# Fitting a nanobody to a DUF503 protein

This site on a bacterial DUF503 domain-containing protein mixes greasy side chains with acidic ones along a helix, a loop and a strand. A binder must cover the nonpolar parts without stranding polar groups away from water.

Target sequence: MIIGLRTVELFIPHAQSLKEKRQVLRRIKDRVKSKLNVSYSEIDHQDKWQRSCLGFVTIANRRVDIDRRLDSIIRIIEADDRVVVVEMEQEYL

Starting nanobody: EVQLVESGGGVVQPGGSLRLSCVASRISIDELQLAWYRQTPGNQRDWLATIKSSGAIYYADSVKGRFTVSRDNAKNTVYLQMNSLRPEDTALYYCRDFRNMYWGQGTLVTVSS

A model of the two together, with the target as the first chain:
Amino acid sequence: MIIGLRTVELFIPHAQSLKEKRQVLRRIKDRVKSKLNVSYSEIDHQDKWQRSCLGFVTIANRRVDIDRRLDSIIRIIEADDRVVVVEMEQEYL
Amino acid sequence: EVQLVESGGGVVQPGGSLRLSCVASRISIDELQLAWYRQTPGNQRDWLATIKSSGAIYYADSVKGRFTVSRDNAKNTVYLQMNSLRPEDTALYYCRDFRNMYWGQGTLVTVSS
């Protein structure tokens, strides 16, 4: 049993309020939830309009299954022109 | 396998300009989200700019107005035009595609009088 953690640092260039940021993040959250079995949370920068750090976690028996699932998240995020991925990390637990 | 090669670095005086190139092979550049970073010794890489596959372009505040990203699909190349260079812009410059978790070797820019 392996736990995969992906952290993603985002820039949201056009957000002018926390409400606007949350709307952008909600769209991403909804897209991820509709396609993938992962848990998601904003883990840093909750008080900033144009910054967010998202944490995604999933569990599987093989690392390759973790990697495939977490890579799909990055594709979903990068397809959204309202956000920019500026850094990311991946860990196995 | 995708390969990204940075070039165009060199030595320039303050106030000068350079254009860096990031050439991709084995994939069309318009299928990638590419980002420019720089790194000084002993520090983490700083994000500078990103061009998304759609062509949308975003800049870090530290370089906005001085640096410009462009993409030439026929040459499979993304450029970073750097103007009004300052000594603090001295760094090793990288381009990256996060989907493939790939770092190039970088190209060195030195701004000194």

Every structure here is computed, and every statement about binding comes from assessing those predicted interfaces, not from measurement. Numbering runs sequentially along each chain rather than by an antibody scheme. Each mutant is compared with the template, the best design so far.

## The target's helix, loop and strand

Q: What do glutamine in place of Arg99 and tyrosine in place of Asn100 do in the binder's CDR3?

A: Computed binding holds about level, and the template stays. Arg99 only grazes target Ile74, Arg75 and Glu78, and glutamine just brushes Arg75. Neither residue at 100 finds a steady partner, so little seems to be at stake.

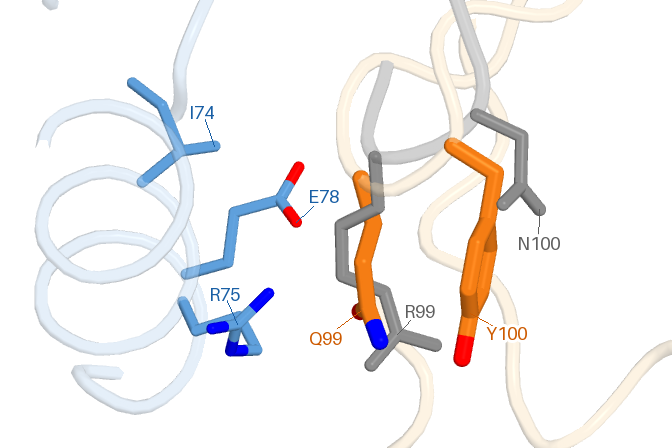
Glutamine in place of Arg99 and tyrosine in place of Asn100, with old side chains gray, new ones orange and target Ile74, Arg75 and Glu78 blue. Here and below, any dashes link polar atoms that lie close in one sampled model; only those that persist from model to model count as bonds in the text.

Q: In CDR2, what follows from leucine in place of Thr50 and tyrosine in place of Lys52?

A: Computed binding goes down. Lys52 hydrogen-bonds to the backbone of target Glu78, Asp80 and Val83, a job suited to its ammonium tip. Tyrosine instead rests on target Val84, which Thr50 packed against but leucine scarcely reaches. The binder shifts, and its new contacts apparently fail to compensate.

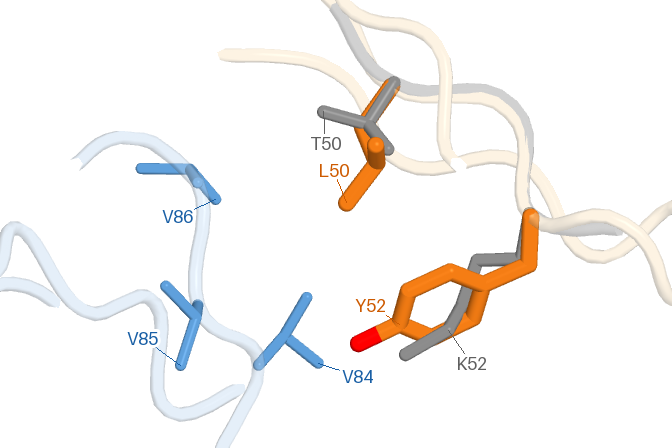
Leucine in place of Thr50 and tyrosine in place of Lys52 by target Val84, Val85 and Val86, with the old binder overlaid on the new pose.

Q: How does a mutant fare with serine in place of Asp30, phenylalanine in place of both Lys52 and Tyr58, and methionine in place of Phe98?

A: It is predicted to diminish binding greatly, and no reliable pose emerges. Phenylalanine cannot supply Lys52's hydrogen bonds, a plausible cause, though the other changes may contribute.

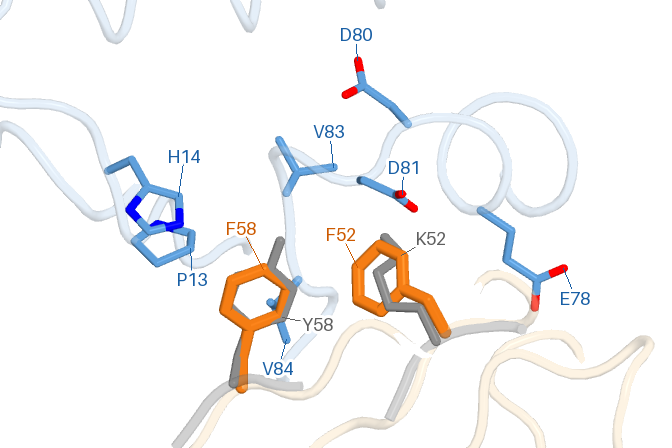
Phenylalanine in place of Lys52 and Tyr58, with target Pro13, Glu78, Asp81 and Val84.

Q: What about tryptophan in place of Lys52 with isoleucine in place of Phe98?

A: Computed binding goes far down, leaving the pose uncertain. A bulky indole probably suits lysine's polar niche poorly, but isoleucine's share cannot be separated.

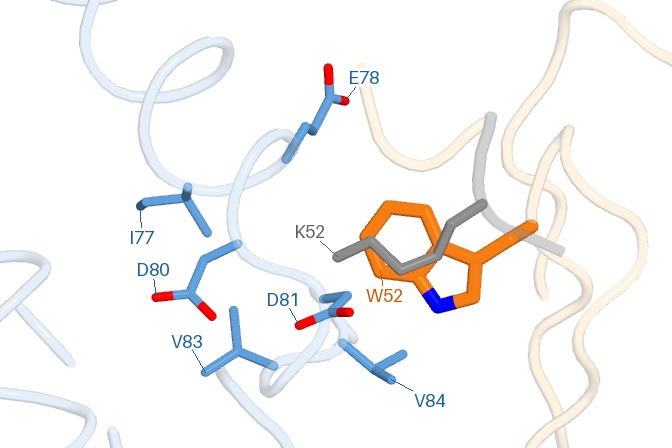
Tryptophan in place of Lys52, with target Glu78, Asp80 and Val83.

Q: What does leucine in place of Phe98 do alone?

A: Predicted binding is essentially unchanged, so the template stays. In CDR3, Phe98 lies across target Val85, Val86 and Met88, while leucine keeps only Val85. The ring's wider coverage appears dispensable.

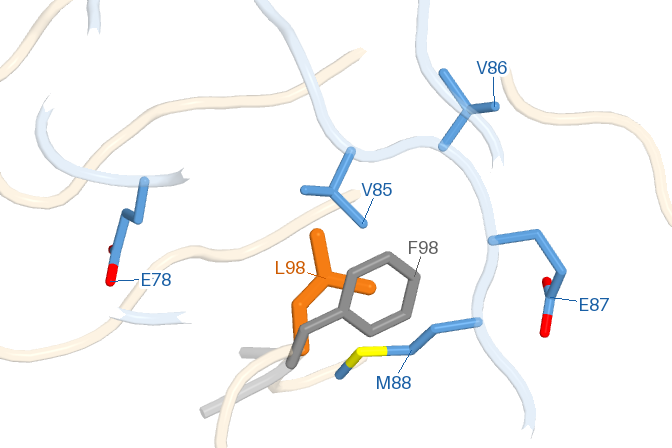
Leucine in place of Phe98, with target Val85, Val86 and Met88.

Q: In CDR1, what comes of lysine in place of Gln33?

A: This change is predicted to diminish binding. Both residues lean on target Glu78, and lysine adds a salt bridge to it, so the contacts do not explain the loss. Stripping water from the charges may cost more than pairing them returns.

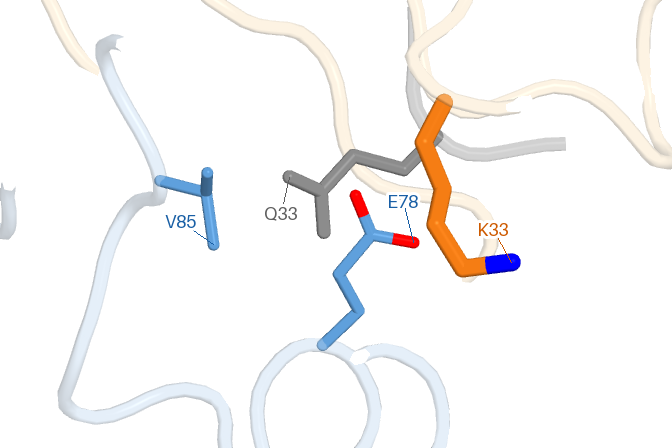
Lysine in place of Gln33, with target Glu78 and Val85.

Q: What if CDR2 carries tyrosine in place of Lys52 and lysine in place of Tyr59?

A: Computed binding goes down sharply, and the binder cannot be placed with confidence. Tyr59 only skims target Phe11, making the loss of Lys52's backbone bonds the likelier cause.

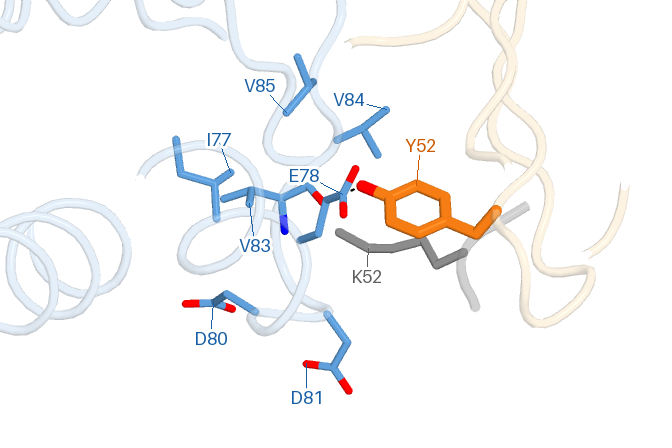
Tyrosine in place of Lys52, with target Glu78, Asp80 and Val83.

Q: How does CDR3 take histidine in place of Phe98 and glutamine in place of Met101?

A: Computed binding hardly moves, and the starting design remains the template. Histidine keeps packing against target Val85 and Met88 and hydrogen-bonds to Glu78, while glutamine gives up Met101's hold on Met88. Gain and loss may cancel.

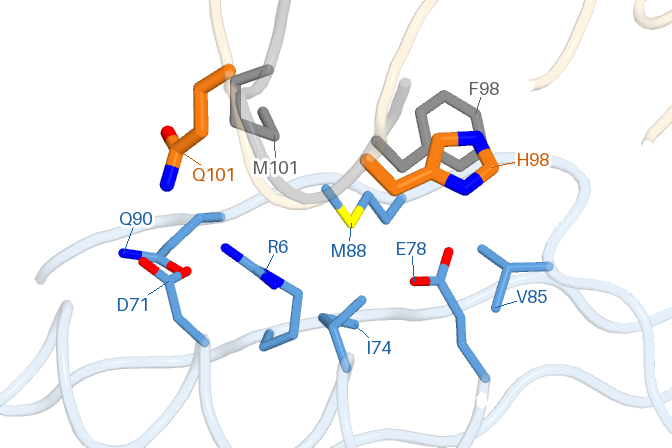
Histidine in place of Phe98 and glutamine in place of Met101, with target Glu78, Val85 and Met88.

## The CDR2 surface and the CDR3 loop

Q: What happens with isoleucine in place of Ala56 in CDR2?

A: Computed binding goes up, and this mutant becomes the template. Alanine hardly reaches target Asp81, whereas isoleucine packs against it, taking over that contact from Lys52. Even an acidic residue offers carbon surface, which the larger side chain probably covers better.

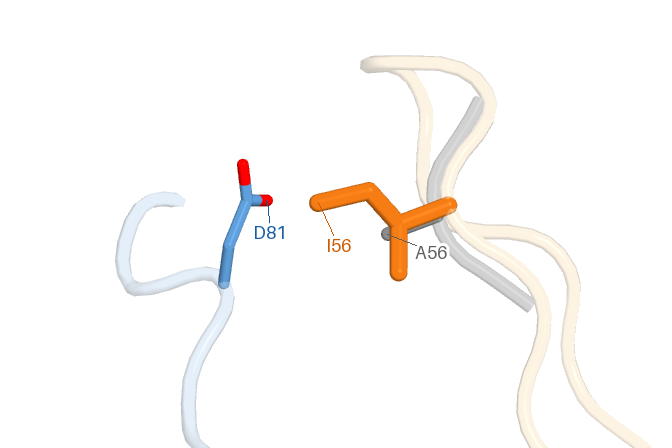
Isoleucine in place of Ala56, with target Asp81.

Q: What results from phenylalanine in place of Lys52 and lysine in place of Phe98?

A: The pair is predicted to diminish binding severely, with no dependable pose. It removes the hydrogen-bond donor at 52 and puts a charge where Phe98 meets the target strand from Val85 to Met88. Either could hurt.

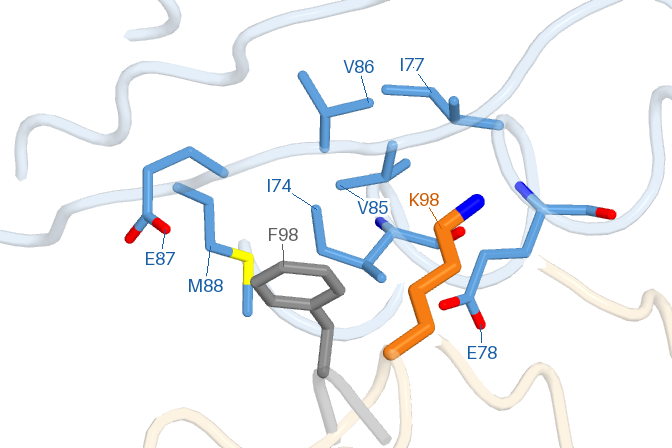
Lysine in place of Phe98 by target Glu78, Val85 and Met88, with the mutant overlaid on the template's pose.

Q: What is the joint effect of phenylalanine in place of Tyr58, methionine in place of Phe98, glutamine in place of Arg99 and asparagine in place of Met101?

A: Together they are predicted to boost binding, and all enter the template. Phe58 loses tyrosine's bond to the target's Asp81 backbone but still covers Pro13 and Val84. Met98 lies against target Val85 and Met88, and Asn101 reaches Met88 where Met101 had no steady contact in the template.

Gln99 trades a salt bridge with target Glu78 for a hydrogen bond to Asp71's backbone and packing against Arg75. Like-charge pairings also vanish, between Arg99 and target Arg75 and between binder Asp97 and target Glu78. Less repulsion may help, but no single change can take the credit.

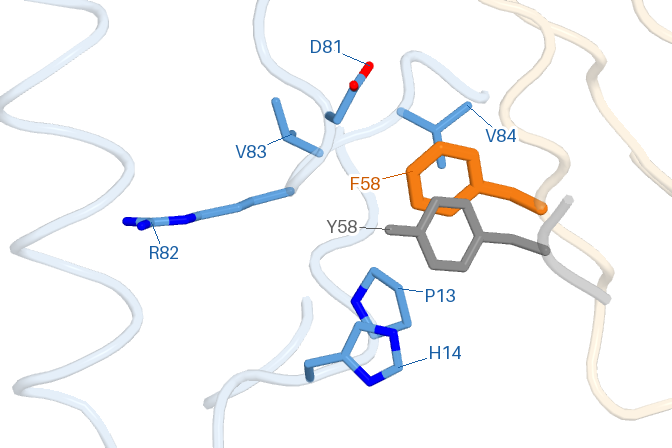
Phenylalanine in place of Tyr58, with target Pro13, Asp81 and Val84.

## CDR3 between strand and helix

Q: What do tryptophan in place of Tyr59 and lysine in place of Arg96 bring?

A: Computed binding goes down. Either ring at 59 merely brushes target Phe11. Arg96, in CDR3, forms a salt bridge with target Glu87 and a hydrogen bond to Met88's backbone, and lysine keeps neither. Arginine's broad guanidinium group probably matters beyond its charge.

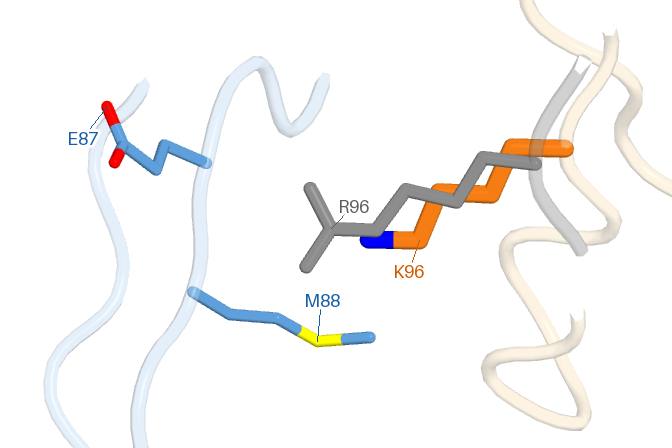
Lysine in place of Arg96, with target Glu87 and Met88.

Q: How do aspartate in place of Glu31 and tyrosine in place of Asn100 fare?

A: Computed binding goes up, and both join the template. Position 31, in CDR1, has no steady contact either way. Tyr100 hydrogen-bonds to target Arg75, where asparagine had no partner. That bond is the likelier explanation, though the change is not isolated. Tyr100 found no partner in the first mutant, so its surroundings seem to matter.

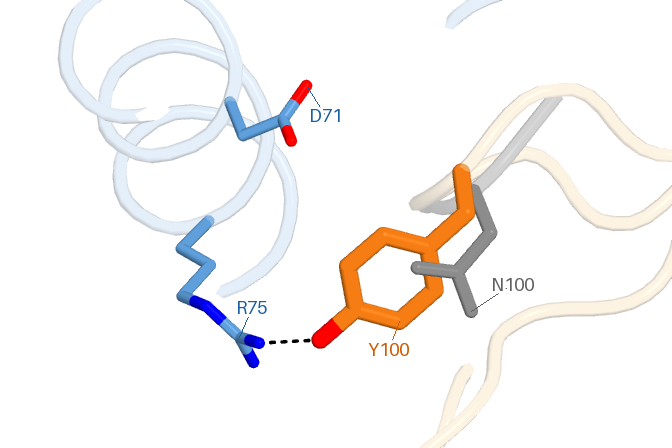
Tyrosine in place of Asn100, with target Asp71 and Arg75.

Q: What follows from tyrosine in place of Lys52 and isoleucine in place of Arg96?

A: This mutant is predicted to diminish binding greatly and has no trustworthy pose. Both original side chains hydrogen-bond to the target backbone, and Arg96 also pairs with target Glu87, so the binder presumably loses anchors on loop and strand together.

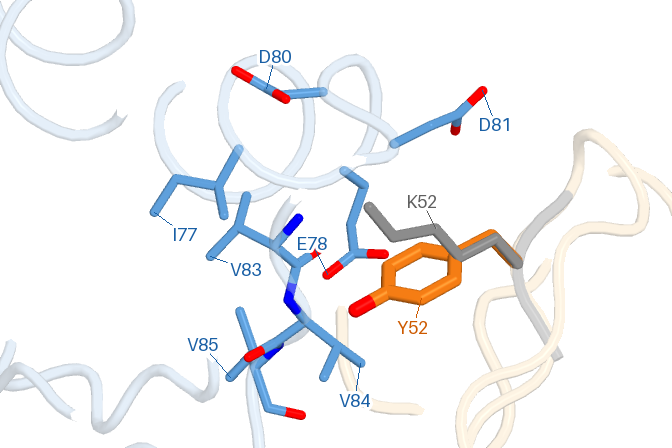
Tyrosine in place of Lys52 by target Glu78, Asp80 and Val83, with the mutant overlaid on the template's pose.

Q: What does phenylalanine in place of Met98, a return to the starting residue, do now?

A: Computed binding goes far down. Methionine packs only against target Val85, while the ring extends to Val86, Glu87 and Met88. Elsewhere, however, Lys52 loses its packing with target Glu78, and Phe58 with target Arg82 and Val83. In this template, the rigid ring may keep CDR2 from seating closely.

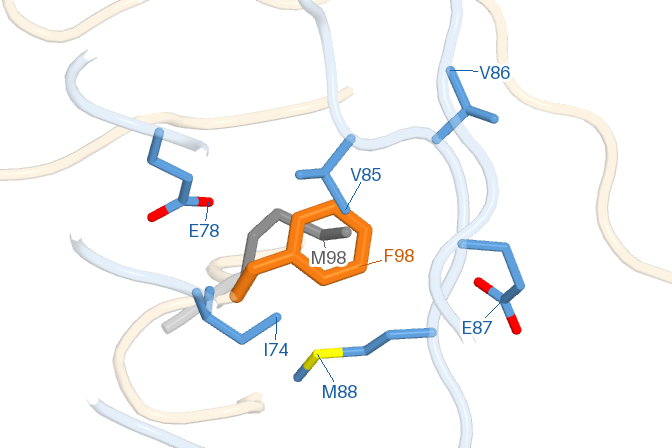
Phenylalanine in place of Met98, with target Val85, Val86, Glu87 and Met88.

Q: What comes of asparagine in place of both Ser54 and Ile56, isoleucine in place of Arg96 and leucine in place of Tyr100?

A: Computed binding goes down steeply, and the template stays. Asn54 hydrogen-bonds to target Asp81, which serine only grazed, but Asn56 gives up isoleucine's packing there. Ile96 and Leu100 lose the links to target Glu87, Met88 and Arg75. Together these losses probably outweigh the new contacts.

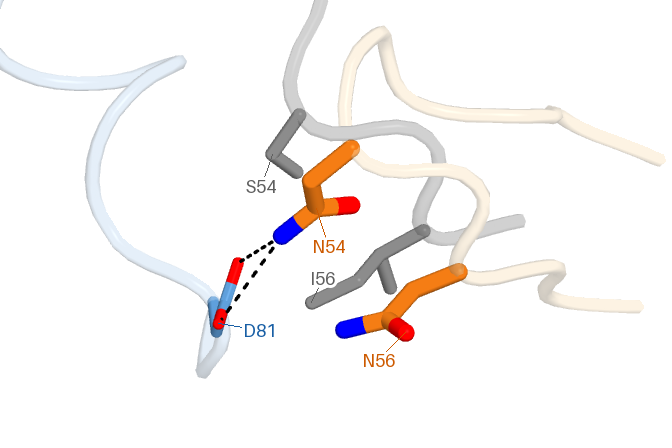
Asparagine in place of Ser54 and Ile56, with target Asp81.

## The whole interface

The best design carries Asp31, Ile56, Phe58, Met98, Gln99, Tyr100 and Asn101. Its computed binding is far above that of the starting nanobody, and its interface is predicted with confidence.

Final sequence: EVQLVESGGGVVQPGGSLRLSCVASRISIDDLQLAWYRQTPGNQRDWLATIKSSGIIFYADSVKGRFTVSRDNAKNTVYLQMNSLRPEDTALYYCRDMQYNYWGQGTLVTVSS

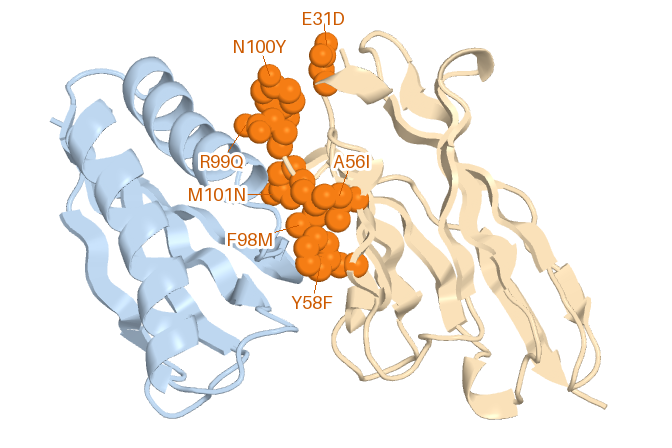
The final complex, with the target pale blue, the binder pale orange and side chains that differ from the start as orange spheres.

The predictions favor a binder that grips this target's backbone: Lys52 at target Glu78, Asp80 and Val83, framework Tyr37 at Val86, and Arg96 at Met88, with a salt bridge to Glu87. Around these they favor nonpolar packing, with Trp47, Thr50 and Phe58 gathered around target Val84, Ile56 against Asp81, and flexible Met98 on Val85. Along the target helix, they favor the neutral polar side chains of binder Gln33, Gln99 and Tyr100.

They disfavor aromatic residues at 52 and replacements for Arg96, although these always came with other changes. They also disfavor lysine at 33 and, in the final setting, phenylalanine at 98, both of which add contacts yet lower computed binding.